The target is a bacterial methylated-DNA--protein-cysteine methyltransferase, and the binder is a 63-residue minibinder.

Target sequence: MPYTCTTIASPVGELKLVANGSRLVAILWENDKPNRVRLGPMSEATDNPILLSAARQLQEYFAGTRNRFDLELEFTGTPFQKKVWQALLTIPFGETRSYSQIAEQIGHPSAVRAVGAANGRNPISIIAPCHRVIGASGKLTGFAGGLEAKELLLTLEGGRKGQTGRLEGF

Starting binder, the first working design: DKKKKKKKKRKIMRLLRLFAYNLKQLFRALRKGGSGDKKDRKKMIIAIIRIIIYLIQLIKLLQ

The predicted pose of the binder on its target:
Amino acid sequence: MPYTCTTIASPVGELKLVANGSRLVAILWENDKPNRVRLGPMSEATDNPILLSAARQLQEYFAGTRNRFDLELEFTGTPFQKKVWQALLTIPFGETRSYSQIAEQIGHPSAVRAVGAANGRNPISIIAPCHRVIGASGKLTGFAGGLEAKELLLTLEGGRKGQTGRLEGF
Amino acid sequence: DKKKKKKKKRKIMRLLRLFAYNLKQLFRALRKGGSGDKKDRKKMIIAIIRIIIYLIQLIKLLQ
């Protein structure tokens, strides 16, 4: 099987990390929706270096000792989806962006709904920080891991900084 | 009023989850502490700081 996986505990529940060879391809939520991220058959691997590195870096992130990830990633999707996911990687730890800001950044300012849809299909959650994209009013909308996970991740990161409004009341 | 109380509960639960996670990391670092490793001491210090931060935030919410 080309995909290998491992599971780690986290403050947002169990996370399934998925690799294709030496590249990380997915992080699945404990109660992830079927077919949100389409993957082939996979086998559990306890010694895959990229899975071990991803697990360590995520544990450091949740413990507050890491703000940036250094991992080889592989995104599979449409060209538009990949533009959105690559734009997510540019959002610094502790900052947020609106969906319209992402749409503008990727050169498709009128495609705000499509950006939202692509954000929800982000295959590599947390590392490609889809939780850092919020509605223009500051409301937390659509998130594959659920609203509670999104709120926890933003709380861990110290709340809002950057170009969007404050996340008061979450 | 019901919305405000529900939102406050979610904040408390979020902080408790983060507190519990950092407490677990502290105990893990303490079990390794006999090695004298600088990385383990750094992890221990960061866990303590995070525990204090979340505890302060919890106290503020309960007032």

Every structure and every effect on binding described here was computed, and none has been tested by experiment.

### Variant 1: L18F

The edit exchanged leucine for phenylalanine at position 18 in the binder's first helix. Leu18 had packed against the target's Leu152, Thr155 and Leu156, a largely greasy patch on one target helix. L18F was predicted to weaken binding, so the working design stayed as it was. The model could not place the variant with confidence, leaving no new contacts to read. Phenylalanine is also nonpolar, so its larger size is the likelier problem.

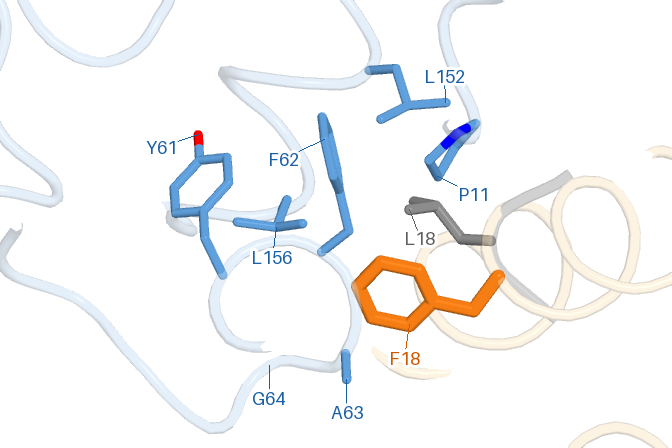
Close-up of L18F, with the old side chain in gray, the new one in orange and target residues, including Leu152 and Leu156, in blue. Only one of the repeated predictions is pictured each time, with dashes for its possible hydrogen bonds; only those that persist from model to model count as bonds in the text.

### Variant 2: R14S, L18F

This variant paired L18F with R14S, one helical turn earlier. The binder's Arg14 had packed on the target's Glu151, Leu152 and Phe170, formed a salt bridge with Glu151, and hydrogen-bonded to Thr155 and to the backbone of Phe170. Binding was predicted to weaken, and neither edit was kept. No reliable placement emerged. Serine is too short and uncharged to replace arginine's salt bridge, but L18F was present too, so the share due to R14S is unknown.

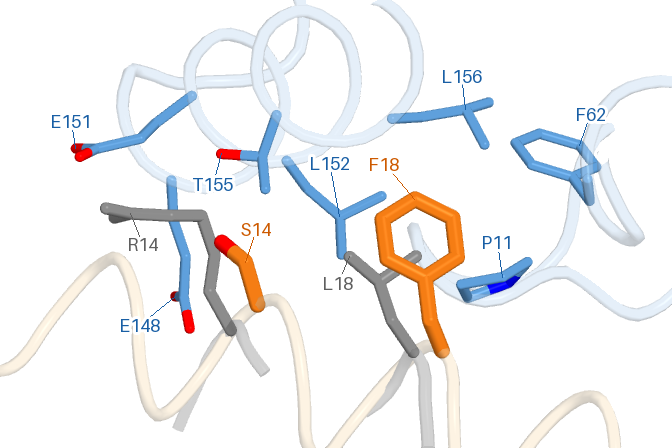
Close-up of R14S and L18F near the target's Glu151, Leu152, Thr155 and Leu156.

### Variant 3: K7Q

Near the start of the first helix, Lys7 had rested against the target's Gly169. The edit replaced it with glutamine, which is polar but uncharged. Predicted binding was essentially unchanged, and the working design kept its lysine. Gln7 made no lasting contact with the target. Elsewhere, the binder's Ile46 gained packing on Gly64 and the Arg50 side chain gained a hydrogen bond to the backbone of Phe62, while Tyr21 lost its packing on Ala63. Lys7 probably contributed little here.

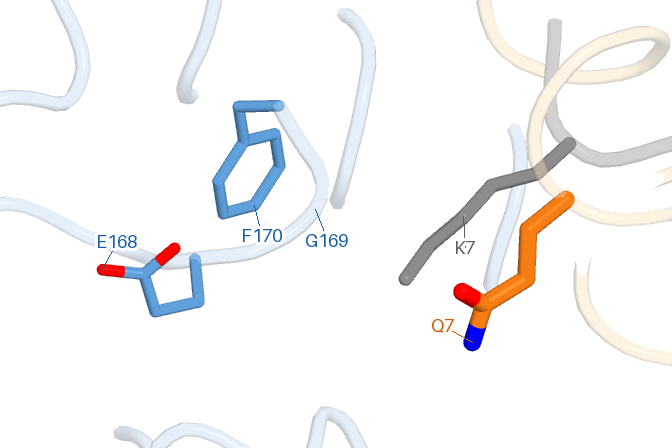
Close-up of K7Q beside the target's Glu168, Gly169 and Phe170.

### Variant 4: F19L, R50I

Two edits were made together. Phe19, in the first helix, had no lasting contact with the target; Arg50, in the second, sat only loosely near Ala63, Gly64 and Leu156. The pair was predicted to weaken binding, and both original residues stayed. With no confident placement of the variant, the contacts do not explain the result, nor do they show which edit mattered more.

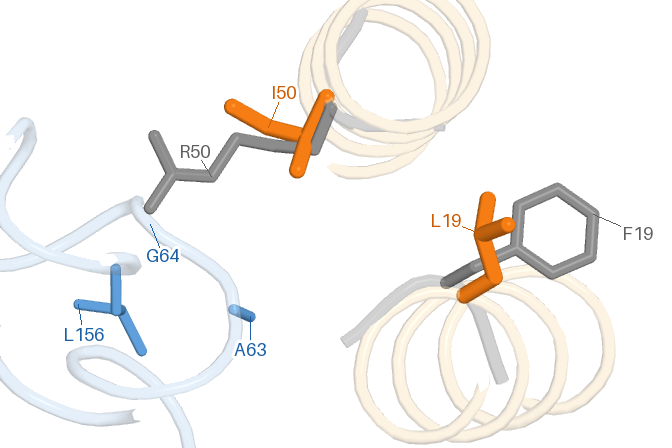
Close-up of F19L and R50I, laid onto the working design's pose, near the target's Ala63, Gly64 and Leu156.

### Variant 5: R50E

Here position 50 was changed alone, from positive arginine to negative glutamate. The old side chain had the same loose contacts with the target's Ala63, Gly64 and Leu156. This edit, too, was predicted to weaken binding, and Arg50 was retained. The model offered no dependable pose. Reversing the charge may be what hurt, though the arginine's slight contacts do not establish that.

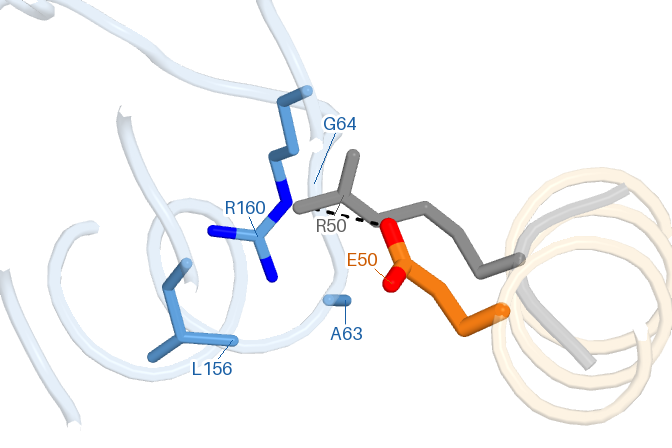
Close-up of R50E near the target's Ala63, Gly64, Leu156 and Arg160.

### Variant 6: Y21N, N22E

Tyr21, toward the end of the first helix, had packed on the target's Pro11, Phe62 and Ala63, and its side chain had hydrogen-bonded to the backbone of Gln59. Its neighbor Asn22 had only brushed Phe62 and Ala63. With asparagine at 21 and glutamate at 22, binding was predicted to weaken, and the working design was left alone. The new side chains had no trustworthy placement. Losing the aromatic ring is a plausible cause, but N22E may have contributed.

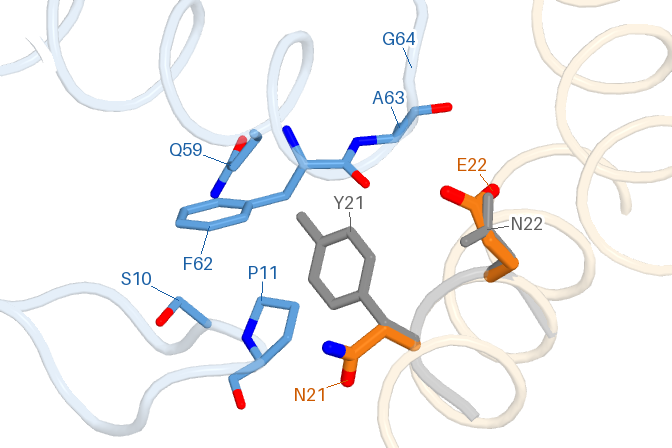
Close-up of Y21N and N22E, laid onto the working design's pose, near the target's Pro11, Gln59, Phe62 and Ala63.

### Variant 7: R14W, Y21H

This variant changed two of the binder's well-connected residues. Arg14 had its salt bridge with Glu151 and its hydrogen bonds to Thr155 and the Phe170 backbone; Tyr21 had its packing on Pro11, Phe62 and Ala63 and its bond to the Gln59 backbone. The combination was predicted to weaken binding, and neither edit was carried forward. Again the pose was uncertain. Tryptophan gives up arginine's charge and histidine offers a smaller ring than tyrosine, but the two effects cannot be separated.

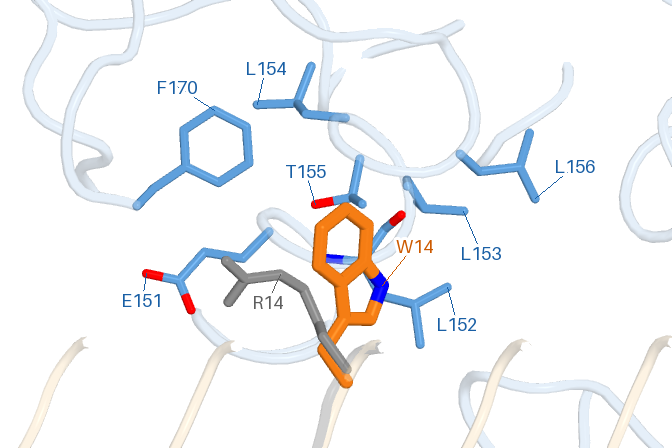
Close-up of R14W, laid onto the working design's pose, near the target's Glu151, Leu152, Thr155 and Phe170.

### Variant 8: Y21V

Valine replaced Tyr21 with no other change, putting at stake the contacts with the target's Pro11, Phe62 and Ala63 and the hydrogen bond to the Gln59 backbone. Predicted binding weakened, so the tyrosine remained. The variant had no confident pose. Valine is nonpolar but small, and it lacks both the aromatic ring and the hydroxyl; that probably left this patch poorly filled.

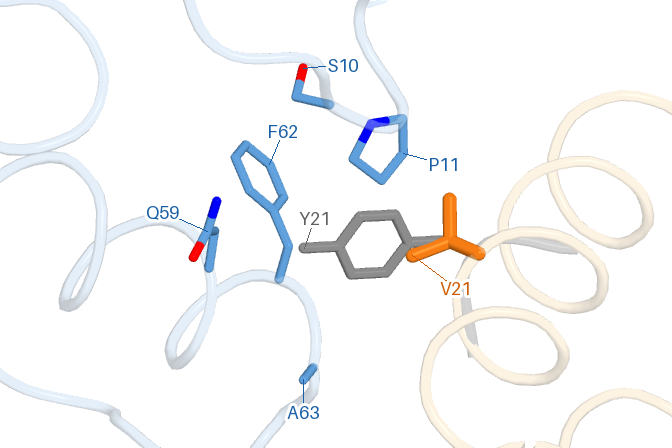
Close-up of Y21V, laid onto the working design's pose, near the target's Pro11, Gln59, Phe62 and Ala63.

### Variant 9: Y21A, R50K

Alanine took the place of Tyr21, with its packing and backbone hydrogen bond, while lysine took the place of Arg50, which had touched the target's Ala63, Gly64 and Leu156 only lightly. The two edits together were predicted to weaken binding, and the working design did not change. No firm placement was obtained. Cutting tyrosine back to alanine removes most of its side chain, a likely cost, although R50K cannot be ruled out as a contributor.

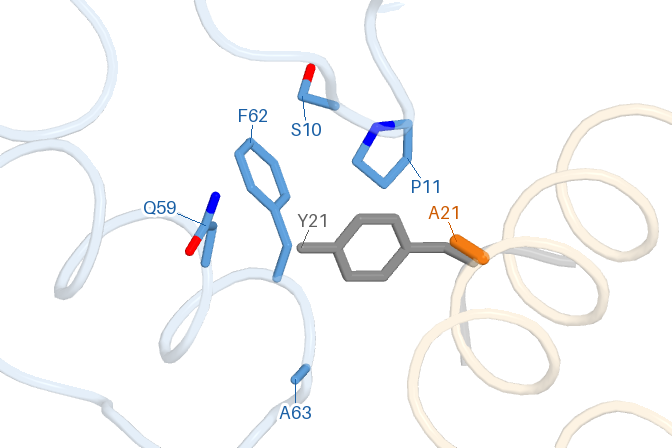
Close-up of Y21A, laid onto the working design's pose, near the target's Pro11, Gln59, Phe62 and Ala63.

### Variant 10: R14Y, R17N

Both edits fell in the first helix. Arg14 still held its salt bridge with the target's Glu151 and its packing on Leu152 and Phe170, and Arg17 packed on Leu152. Tyrosine at 14 with asparagine at 17 was predicted to weaken binding, so both arginines stayed. The model did not settle on a reliable pose. The pair removed two positive charges facing an acidic stretch of the target, which may have mattered, but neither edit was tested alone.

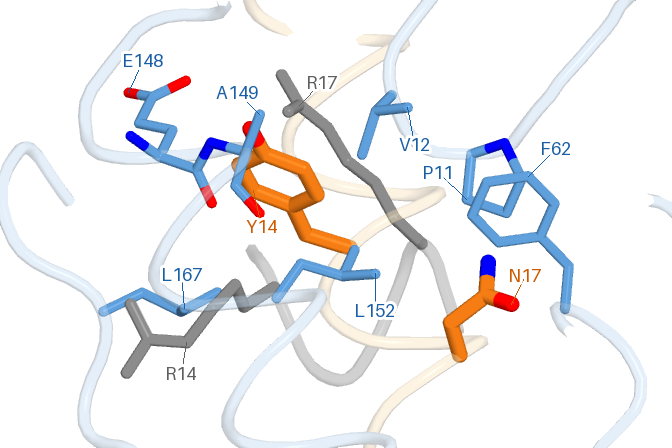
Close-up of R14Y and R17N near the target's Pro11, Phe62, Glu148 and Leu152.

### Variant 11: R14I

Position 14 was now changed alone, to isoleucine. At stake were the arginine's salt bridge with Glu151, its hydrogen bonds to Thr155 and the Phe170 backbone, and its packing on the target. The edit was predicted to strengthen binding by a large margin, and R14I became part of the working design. Ile14 packed on Glu148, Glu151 and Leu152, and the binder's Ile46 gained packing on Gly64. A compact nonpolar side chain apparently suited this spot better than a charged one, despite the lost polar bonds.

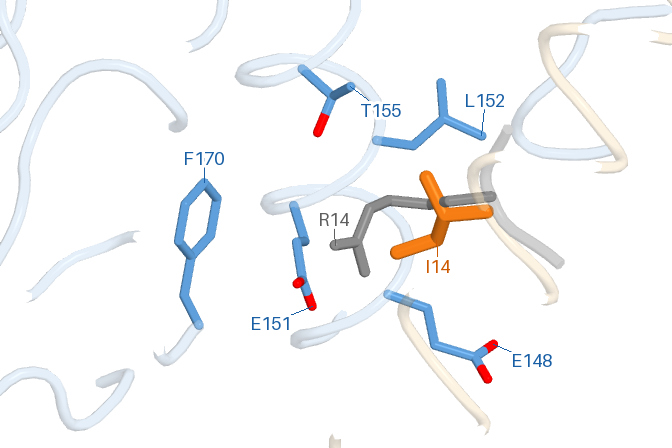
Close-up of R14I near the target's Glu148, Glu151, Leu152, Thr155 and Phe170.

### Variant 12: R10V, I14A

In the updated design, Arg10 packed on the target's Leu147 and Glu148 and formed a salt bridge with Glu151, while Ile14 packed on Glu148, Glu151 and Leu152. The edits made these residues valine and alanine. Together they were predicted to strengthen binding further, and both were adopted. Val10 packed on Leu147, Glu148 and Glu151; Ala14 kept Glu151 and Leu152. Lys11 gained packing on Glu151, and Tyr54 on Thr155. Two small nonpolar residues may have fitted more closely, but the pair does not show what either did alone.

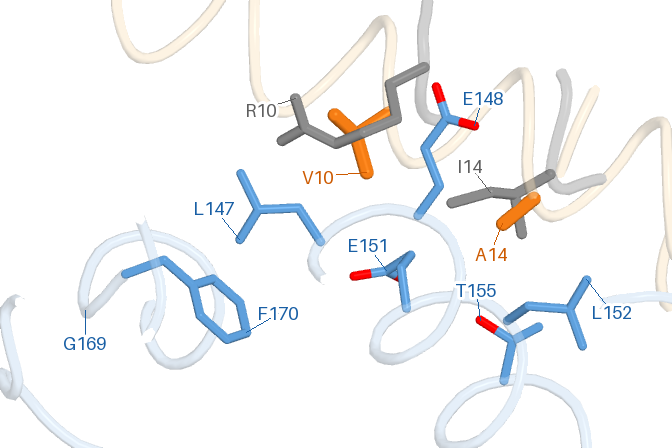
Close-up of R10V and I14A near the target's Leu147, Glu148, Glu151 and Leu152.

### Variant 13: K2M

Lys2, at the binder's start, had no lasting contact with the target. Methionine replaced it. No real change in binding was predicted, and the lysine was kept. Met2 made no lasting contact either, which fits a position lying away from the interface.

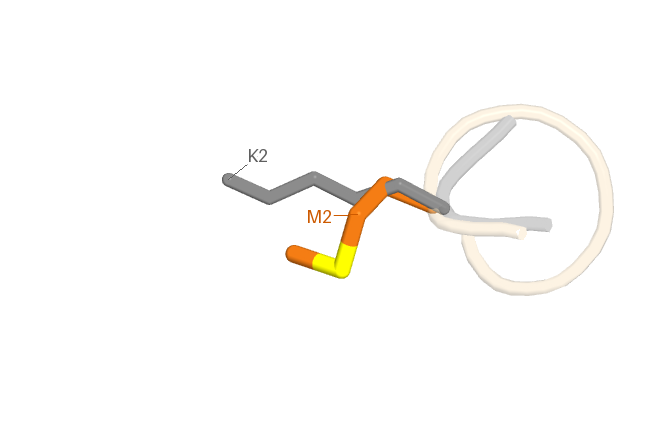
Close-up of K2M, with no target residue near enough to be drawn.

### Variant 14: L15Y

Leu15, in the first helix, had only grazed the target's Thr155. The edit put the larger, aromatic tyrosine there. It was predicted to weaken binding, so Leu15 stayed. Tyr15 did pack on Thr155, and Arg17 gained packing on Pro11, but the Arg50 hydrogen bond to the Phe62 backbone and the Tyr54 packing on Thr155 disappeared. The added bulk probably disturbed neighboring contacts worth more than the new one.

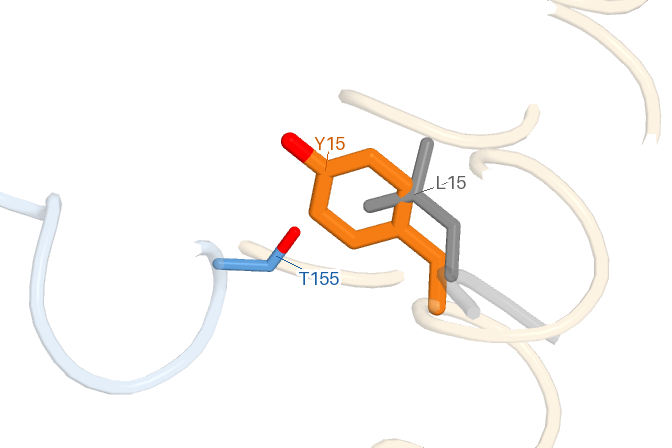
Close-up of L15Y near the target's Thr155.

### Variant 15: A14I

This edit restored isoleucine at position 14, now with Val10 one helical turn earlier. Ala14 had packed on the target's Glu151 and Leu152. Binding was predicted to weaken greatly, and the alanine remained. No confident pose was found. Since isoleucine had been favorable beside Arg10, the best size at 14 seems to depend on its surroundings; with Val10 present, the larger side chain may crowd the contact.

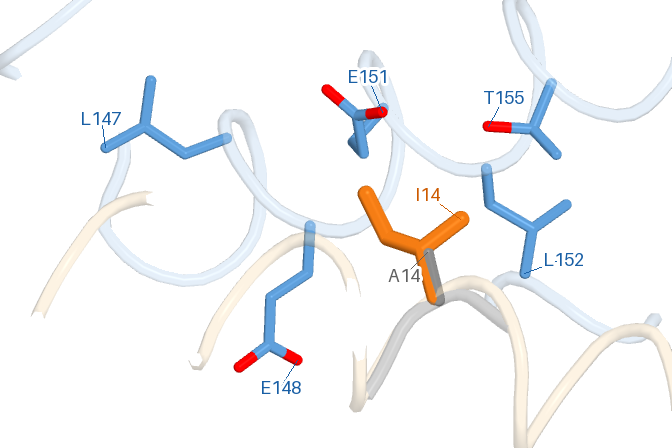
Close-up of A14I, laid onto the working design's pose, near the target's Leu147, Glu148, Glu151 and Leu152.

### Variant 16: L15E, I46V

Leu15 had barely reached the target's Thr155, and Ile46, in the second helix, had packed on Gly64. They became glutamate and valine. The pair was predicted to weaken binding, and neither edit was kept. Glu15 still only grazed Thr155, while Val46 packed on Thr65 instead of Gly64. Arg50 exchanged its bond to the Phe62 backbone for one to the Leu156 backbone, and Tyr54 lost Thr155. A charge at 15 and a shorter side chain at 46 are both possible causes.

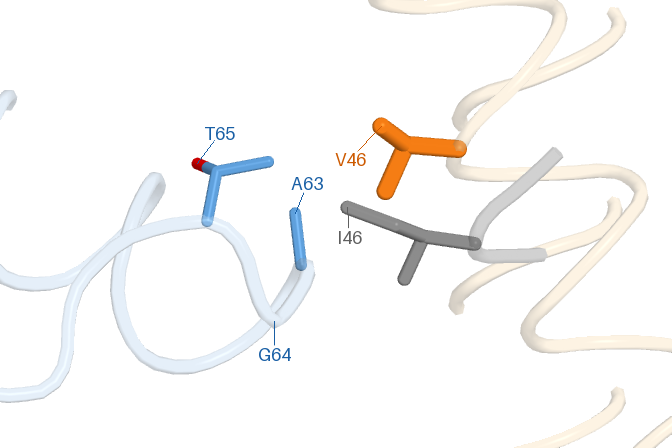
Close-up of I46V near the target's Ala63, Gly64 and Thr65.

### Variant 17: I46L

Leucine replaced Ile46 by itself, where the old side chain had packed on the target's Gly64. Predicted binding weakened, and the isoleucine stayed. Leu46 only skimmed Thr65. Arg50 packed on Gly64 but lost its hydrogen bond to the Phe62 backbone, and Tyr54 again lost Thr155. Leucine is the same size and just as nonpolar, so the side chain's shape seems to matter here.

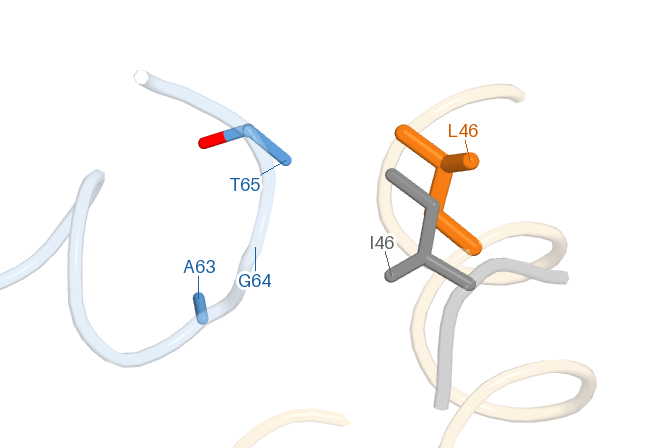
Close-up of I46L near the target's Ala63, Gly64 and Thr65.

### Variant 18: K11V, R50N

Lys11 had packed on the target's Glu151, and the Arg50 side chain had hydrogen-bonded to the backbone of Phe62. Valine and asparagine replaced them. The pair was predicted to weaken binding greatly, and the working design was unchanged. The model gave no dependable pose. Both edits removed a positive charge, one of them beside an acidic residue, but their separate effects remain unknown.

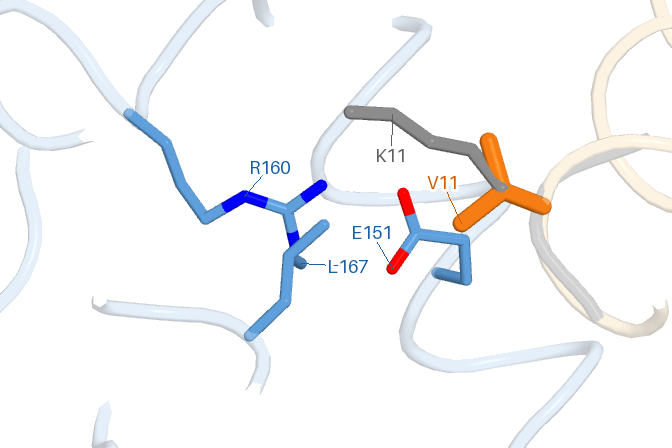
Close-up of K11V, laid onto the working design's pose, near the target's Glu151, Arg160 and Leu167.

### The final design

The best design was the one reached with R10V and I14A, which differs from the start at positions 10 and 14. Its binding was predicted to be much stronger than the starting design's.

Final binder: DKKKKKKKKVKIMALLRLFAYNLKQLFRALRKGGSGDKKDRKKMIIAIIRIIIYLIQLIKLLQ

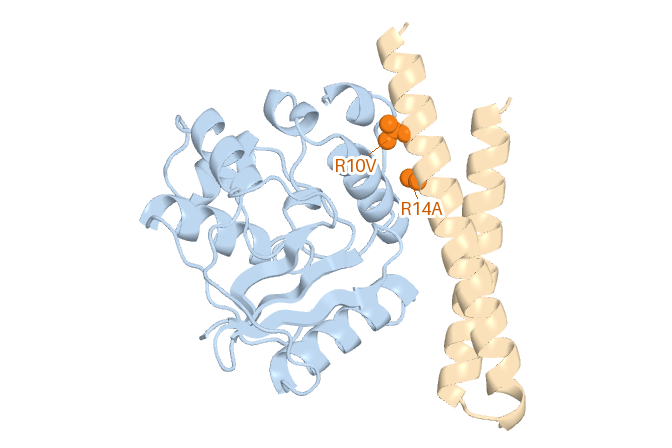
The whole final complex, with the target in pale blue, the binder in pale orange and the side chains that differ from the start as orange spheres.

### What this target wants from a binder

The predictions favor a first helix with a compact, nonpolar face against the target's Leu147, Glu148, Glu151 and Leu152. Val10 and Ala14 fill that role in the final design. They should be chosen together: isoleucine at 14 was favorable beside Arg10 but strongly unfavorable beside Val10. Leu18 should stay leucine, since phenylalanine was disfavored against Leu152, Thr155 and Leu156.

Position 21 calls for tyrosine, which packs on Pro11, Phe62 and Ala63. Valine alone was disfavored, as was every combination that replaced this tyrosine. Position 46 calls for isoleucine near Gly64; leucine alone was disfavored, and valine failed to help alongside L15E. Leu15 is best not enlarged to tyrosine, even though that adds a contact.

Positive charge still appears useful around this nonpolar core. In the final model Arg17 pairs with Glu148, Lys11 packs on Glu151 and Arg50 bonds to the Phe62 backbone. Glutamate at 50 was disfavored on its own, but the evidence for Lys11 and Arg17 comes only from paired edits. Positions 2 and 7 tolerated their single changes, so they offer little leverage. What to avoid, then, is extra bulk at 15 or 18, loss of the ring at 21, and negative charge at 50.